# Sequence changes in a minibinder against a carbohydrate-binding domain-containing protein

The target is a carbohydrate-binding domain-containing protein from the Terrabacteria group.

Target sequence: MSASEFEFPPAALFSTIALCPWREHSPRVDGHLGDWAPEQRMPPLGELAGVEQYADLFLAWNERGLYLALEVPKQERIVTNRESPASGDAVELFLDTRGARTSHRASQFCYHLTMLPVPPGEADGKPQVIQQPIRRALQRSQPISMSAVRAATGVHEESYVLELALGAEALHGYEPRPGLRIGMAVVGHDIQRGRQLWGAAPDVPYERDPSTWGIVEHLAPQ

Starting binder sequence: HESPLRRIPREIVRAQFRTGMPADELAEKVKAALRAHGLRKVDVEAEQDPRTGQLNVTMILFPQ

A model of the two together, with the target as the first chain:
Amino acid sequence: MSASEFEFPPAALFSTIALCPWREHSPRVDGHLGDWAPEQRMPPLGELAGVEQYADLFLAWNERGLYLALEVPKQERIVTNRESPASGDAVELFLDTRGARTSHRASQFCYHLTMLPVPPGEADGKPQVIQQPIRRALQRSQPISMSAVRAATGVHEESYVLELALGAEALHGYEPRPGLRIGMAVVGHDIQRGRQLWGAAPDVPYERDPSTWGIVEHLAPQ
Amino acid sequence: HESPLRRIPREIVRAQFRTGMPADELAEKVKAALRAHGLRKVDVEAEQDPRTGQLNVTMILFPQ
């Protein structure tokens, strides 16, 4: 009798889905959290993945689009680096409008956005939203429709708030509706605190592999 | 270090599946363990495909 011979456990697939609440009215994109409800604050997936989560993520959706706010504690002024956003203060957003985990390589429905909270060299001002290609993609991302994107940064004494509104027409293949599942990862960079991850882990290739992104489900209206 | 959202469900399924535990009971044990770890607003669903034996365990996270 072999002491090492156990049958392997059953084939099991483990998935995580975060629920994104519906809101009747799109937020005012002005760098303030005043019109965000506590129920729109997302669970701290970074801490659950064993990394510090110093920023709070808020999500909401309606039929007009997808809305995000990130509140980042900040004791020092914001420092952005356009040539190397991850070396300064920045926020990256990865989206798959199909929410498919059928391939390790990005499709035309996958988006990578880099957000500079303030213009390079400035202490405040209008954020920059930059679409970037995804390395080793099977197809290029469709261009984001920037006319359907609104962003604002509020610089406050002990934090900054970055708000982003993605109109439904901004993203190819995005039709917001109850039950819709999308892939999403949010990566914060803070020059003092380092990297924060939401919907990704530090040891997976989230920059190029959409199967590593979290799933967000559009929660039906109540 | 592996995410608790992957480690905890895997450990429970590995430990309990051979006992013949129904999928819904496995889901409840995973939910309880995640809540004990500090994730209070979570639901867990589990379904076993009767044709293939494939077990699918889904952790559903509610906003705060």

All structures and outcomes here are computed predictions, and no binding has been measured.

## L26F

Consider L26F in the binder's second helix, where Leu26 has no stable contact with the target. Relative to the starting sequence, which is the first working design, predicted affinity is lowered. Phe26 reaches target Phe6, but the binder adopts a different pose, and the aromatic contact apparently does not make up for the rearrangement. The change is dropped.

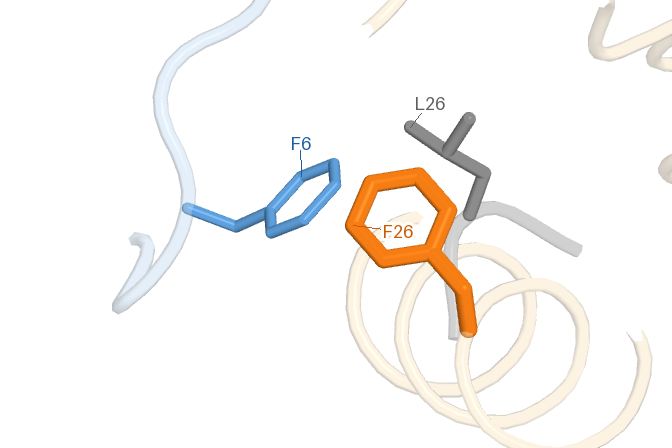
L26F near target Phe6 with the two designs superimposed, showing the old side chain in gray, the new one in orange and the target in blue. In every panel, a dashed line is a polar contact in that particular model; the text counts only contacts that most of the models share.

## L55F/M59F/Q64L

Binder Leu55 and Met59 lie in the second strand, which pairs with the target through backbone hydrogen bonds: Leu55 with Ala11 and Leu13, and Met59 with Ser15 and Ile17. Leu55 also rests against target Ala12, and terminal Gln64 bonds to the backbone of target Arg41. Once L55F/M59F/Q64L is introduced, the design becomes a weaker binder in the model.

Leu64 adds contacts with target Arg41, Met42 and Pro43, but Phe55 loses the bond to Ala11. The pose shifts, and the binder's N-terminal region trades some contacts around target Leu48 for others. Bulkier strand residues may disturb the pairing, although no single change can be blamed. None is kept.

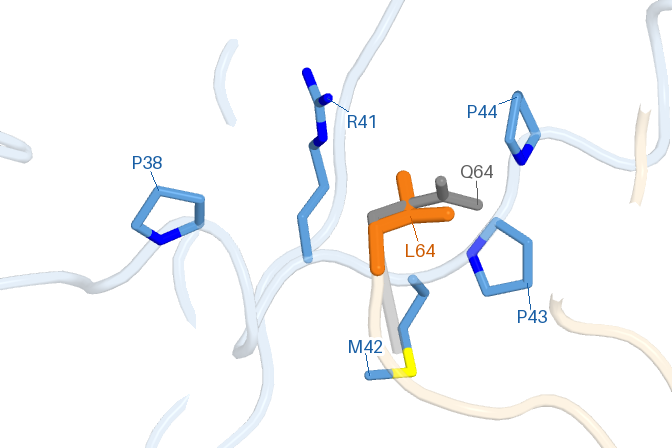
Q64L with target Pro38, Arg41, Met42, Pro43 and Pro44.

## S3F/P4Y/R14L/P63Y

Binder Ser3 hydrogen-bonds to the backbone of target Leu48 and touches Ala49, while Pro4 and Arg14 in the first helix have no lasting target contacts. Pro63, in the C-terminal loop, sits against target Leu19, Pro21 and Met42. S3F/P4Y/R14L/P63Y greatly weakens predicted binding. The binder cannot be placed reliably, so there are no new contacts to interpret. Losing the serine hydroxyl or the compact proline at 63 could matter, and the whole set is discarded.

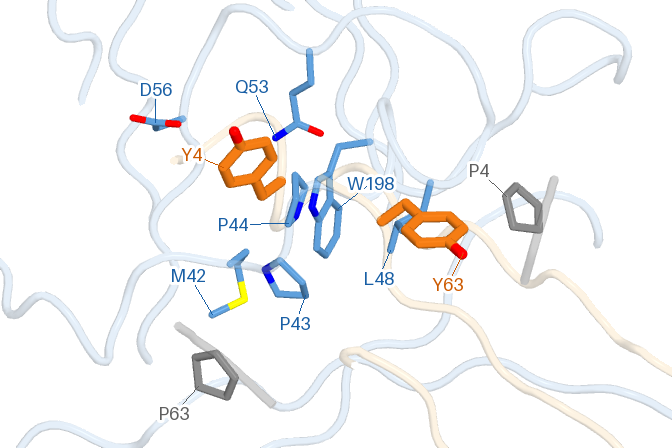
P63Y and P4Y with the two designs superimposed, near target residues including Met42, Pro43, Pro44 and Leu48.

## L39A/I60F/F62Y/P63K

Binder Leu39, in a loop, touches target Leu48, and Ile60, Phe62 and Pro63 all lie against target Leu19. With L39A/I60F/F62Y/P63K, affinity for the target is expected to fall steeply. No dependable bound arrangement emerges. The set shortens one hydrophobic side chain and brings a hydroxyl and a charge to a nonpolar patch, any of which might contribute. The working design is unchanged.

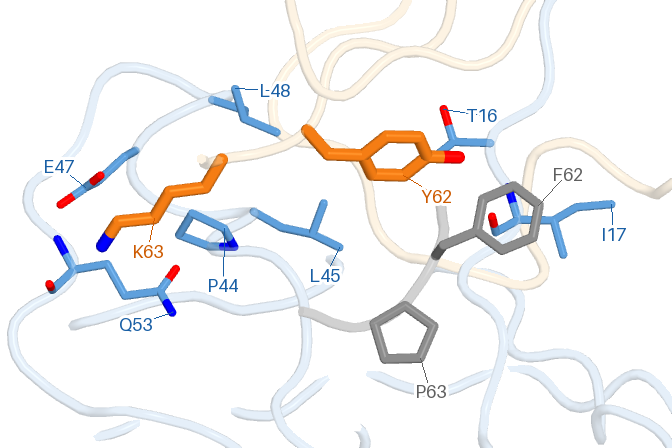
P63K and F62Y with the two designs superimposed, near target residues including Thr16, Ile17, Pro44 and Leu45.

## R6M/F17Y/P63I

Consider R6M/F17Y/P63I. In the binder's first helix, Arg6 grazes target Phe14 and Phe17 rests on target Pro10, while Pro63 occupies its site by target Leu19 and Pro21. Against the working design, predicted affinity is sharply lowered, and the binder's position is uncertain. Replacement of Pro63 is shared with the two preceding designs, which makes it a suspect without isolating it. These changes are set aside.

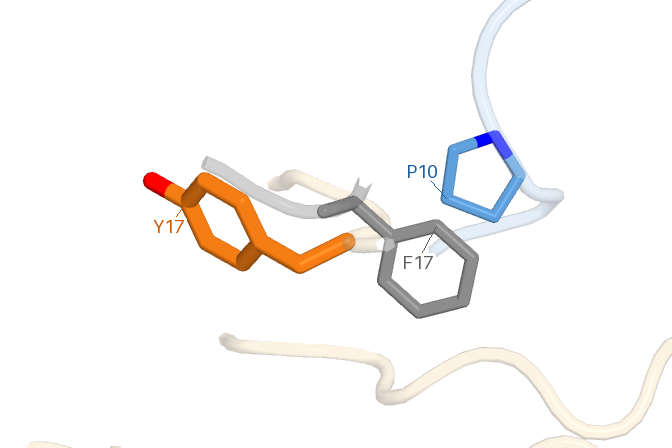
F17Y beside target Pro10, with the two designs superimposed.

## R18E/L55V/L61E

Binder Arg18 only brushes target Glu7 and Phe8, and Leu55 pairs with target Ala11 and Leu13. Binder Leu61 bonds to the backbone of target Ile17 and Leu19 and places its side chain among Thr16, Pro43 and Leu45. Once R18E/L55V/L61E is introduced, the design is predicted to be a far weaker binder. The model finds no convincing pose. Burying a carboxylate at 61 is a plausible cause, though the other changes may add to it. All three are dropped.

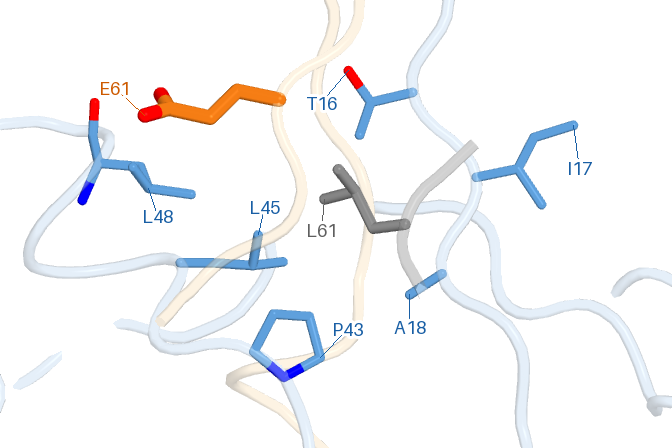
L61E with the two designs superimposed, among target Thr16, Ile17, Ala18, Pro43, Leu45 and Leu48.

## L26A

This design shortens binder Leu26, the second-helix residue with no stable target contact. The predicted effect of L26A is to weaken binding. Ala26 also stays clear of the target, yet the pose shifts: binder Ser3 and Leu5 lose their hold on target Leu48, and Arg10 leaves target Phe14. Since both a larger and a smaller residue move the binder, position 26 may influence how its helices are arranged. Leu26 stays.

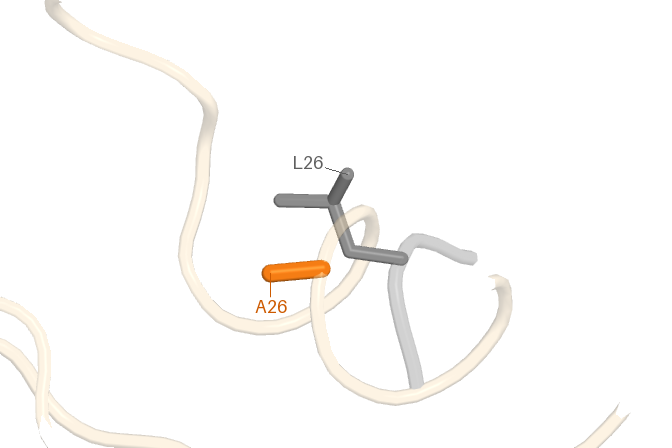
L26A, with no target residue near enough to be drawn.

## P63M

Binder Pro63 is now changed alone, in its site against target Leu19, Pro21 and Met42. With P63M, modelled affinity decreases greatly. The binder takes a different pose, in which Met63 touches target Glu39 instead. Hydrophobicity is evidently not enough here, and the proline ring probably both fits the surface and restrains the end of the strand. Pro63 is retained.

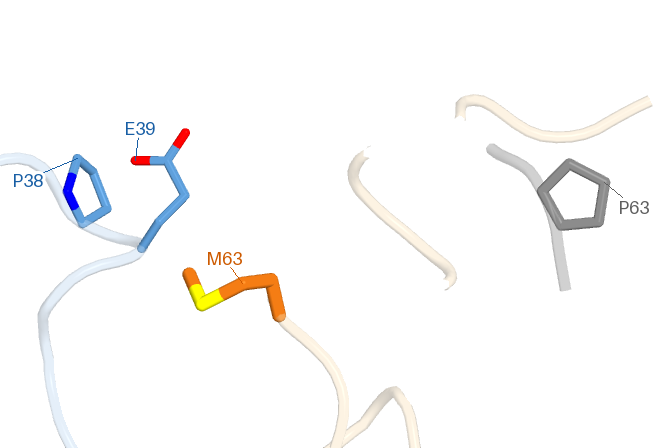
P63M near target Pro38 and Glu39, with the two designs superimposed.

## L61Q

Consider L61Q, which replaces the binder leucine lodged among target Thr16, Pro43 and Leu45. Relative to the working design, computed affinity is much lower, and no trustworthy pose is found. Glutamine can make the same backbone bonds as leucine, so the likely problem is its polar amide in a largely hydrophobic site. The earlier design containing Glu61 is consistent with this. Leu61 is retained.

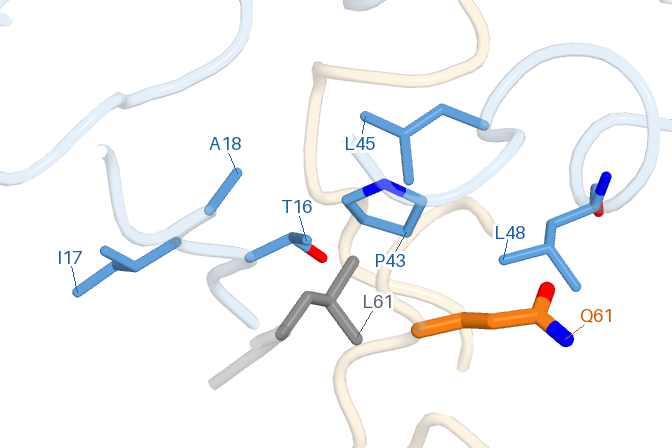
L61Q with the two designs superimposed, among target Thr16, Ile17, Ala18, Pro43, Leu45 and Leu48.

## S3T/P9L/R14E

Binder Ser3 bonds to the backbone of target Leu48, Pro9 in the first helix touches target Phe14, and Arg14 has no regular partner on the target. Once S3T/P9L/R14E is introduced, the design becomes a tighter binder in the prediction.

Thr3 bonds to the backbone of target Glu47 and touches Gly50, Leu9 meets target Phe6 and Phe8, and Glu14 makes no steady contact. Binder Arg6 now lies against target Phe6 and bonds to the Leu48 backbone, while binder Arg10 moves from Phe14 to Phe8. Leucine suits these aromatic rings and favors a helix more than proline does, which may explain the gain, though its share is not isolated. This becomes the working design.

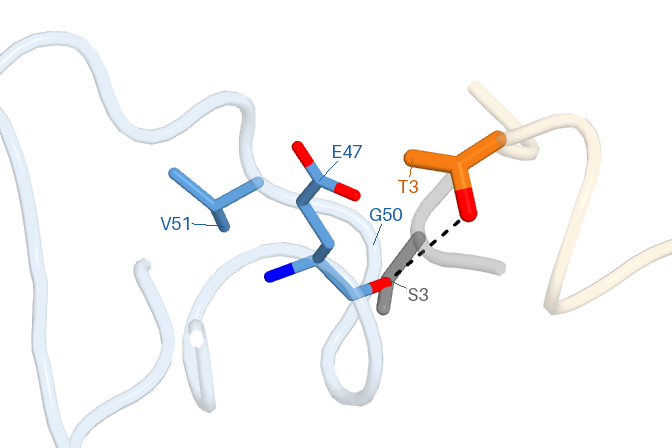
S3T near target Glu47, Gly50 and Val51, with the two designs superimposed.

## V57H

Binder Val57, in the pairing strand, forms backbone bonds with target Leu13 and Ser15 and rests against Phe14. V57H is predicted to weaken binding severely. His57 hydrogen-bonds to target Ser15, but the backbone pairing at this position and the Phe14 contact are gone. The pose shifts, and the first helix loses contacts with target Phe6, Phe8 and Ala12, although binder Phe17 picks up Phe6. A small, nonpolar, strand-favoring residue seems to fit here better than a polar ring. Val57 stays.

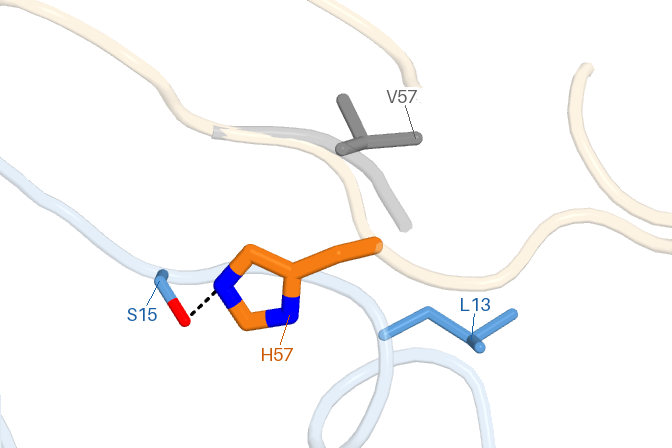
V57H beside target Leu13 and Ser15, with the two designs superimposed.

## R6M

In the working design, binder Arg6 lies against target Phe6 and Phe8 and hydrogen-bonds to the backbone of Leu48 and Ala49. With R6M, predicted affinity stays about the same. Met6 only skims target Glu47, Leu48 and Gly50, so arginine's hydrogen bonds appear dispensable. The direct contacts do not explain why their loss costs so little. With no clear gain, Arg6 is kept.

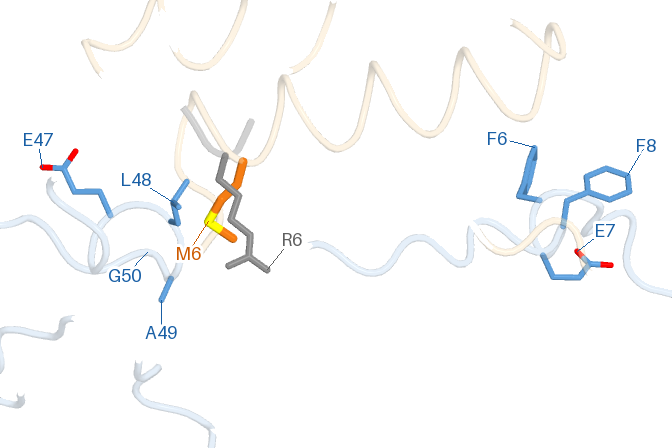
R6M with target Phe6 to Phe8 and Glu47 to Gly50.

## R6A

Consider R6A, which cuts the same binder arginine, between the target's Phe6/Phe8 rings and its Leu48 backbone, down to a methyl group. Compared with the working design, predicted affinity is lowered. Like methionine, Ala6 has only faint contact with target Glu47, Leu48 and Gly50, but now binder Leu9, Arg10 and Val13 also lose target Phe8. A long side chain, charged or not, may help keep that ring seated against the helix. The change is dropped.

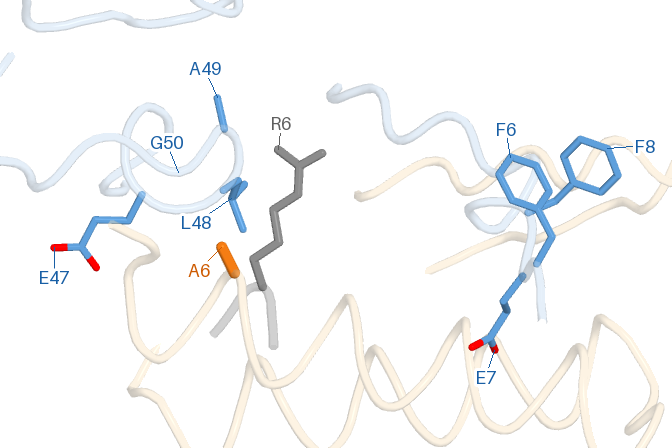
R6A with target Phe6 to Phe8 and Glu47 to Gly50.

## I60R

Binder Ile60, in the pairing strand, touches target Leu19. Once I60R is introduced, the design is expected to be a tighter binder. The arginine's aliphatic stem lies along target Ile17 and Leu19, and its charged tip forms a salt bridge with Glu217. These gains probably outweigh the nearby positive charge of target Arg181 and the loss of the contact between binder Pro63 and target Met42. I60R joins the working design.

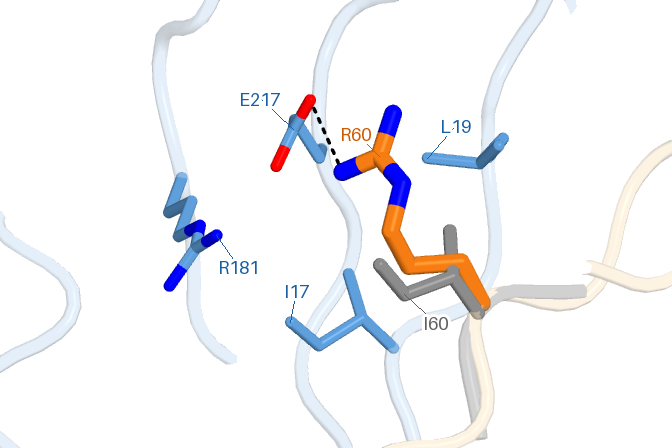
I60R with target Ile17, Leu19, Arg181 and Glu217.

## I8G/Q16F/L26F/K29R

Binder Ile8 and Gln16 lie in the first helix, and Leu26 and Lys29 in the second. None is in steady contact with the target. The modelled effect of I8G/Q16F/L26F/K29R is to strengthen binding. Phe26 lightly brushes target Phe14, the other three stay off the interface, and binder Gln54 loses a contact with target Ala11.

These contacts do not account for the gain, which may arise from packing within the binder. L26F alone was unfavorable in the starting sequence, so either its effect depends on context or the other changes offset it. All four are carried forward.

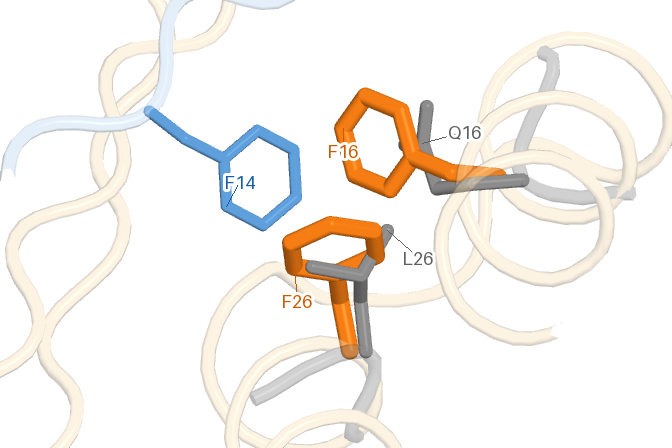
L26F and Q16F with target Phe14.

## P63Y

Binder Pro63 now sits against target Leu19, Pro21, Glu39 and Gln40. With P63Y, affinity is predicted to decrease greatly. Tyr63 keeps only the Glu39 contact, binder Gln64 loses its backbone bond to target Arg41, and binder Phe17 leaves target Pro10. New contacts from binder Thr3, Arg60 and Leu61 apparently do not compensate. As with methionine, a larger residue seems unable to reproduce proline's fit and backbone restraint. The change is discarded.

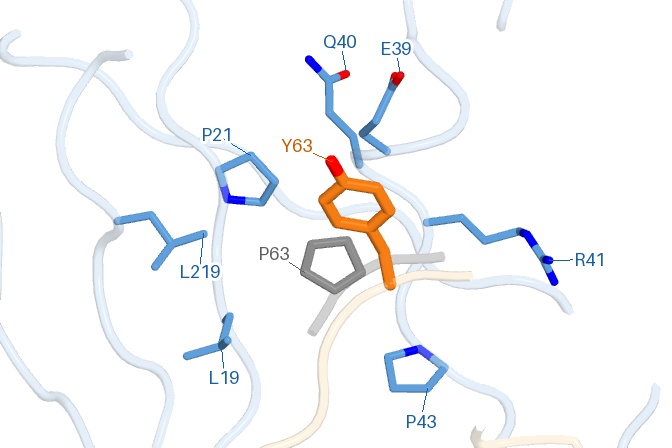
P63Y among target residues including Leu19, Pro21, Glu39, Gln40 and Arg41.

## The best design and what the predictions favor

The best design carries S3T/I8G/P9L/R14E/Q16F/L26F/K29R/I60R. It is predicted to bind far better than the starting sequence, and its interface is modelled with confidence.

Final binder sequence: HETPLRRGLREIVEAFFRTGMPADEFAERVKAALRAHGLRKVDVEAEQDPRTGQLNVTMRLFPQ

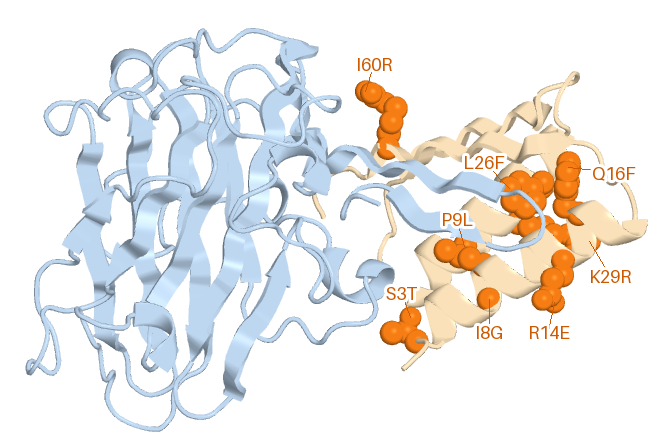
The whole final complex, with the target in pale blue, the binder in pale orange and the side chains that differ from the start as orange spheres.

The predictions favor a binder strand that pairs with the target backbone from Ala11 to Leu19, through binder positions 55, 57, 59 and 61. Along it they favor a compact nonpolar residue at 57 against target Phe14, leucine at 61 near target Pro43, and arginine at 60, spanning target Leu19 to reach Glu217. Proline is preferred at 63, next to target Leu19 and Pro21, with binder Gln64 bonded to the target Arg41 backbone.

In the favored design, the first helix covers target Phe6, Phe8 and Phe14 with hydrophobic residues such as Leu9 and Val13, supported by a long side chain at position 6. Binder Leu5 and Leu39 cover target Leu48. The predictions argue against polar residues at 57 or 61, replacing Pro63, and alanine at 6 or 26. They also disfavor new side-chain contacts that come at the cost of backbone pairing.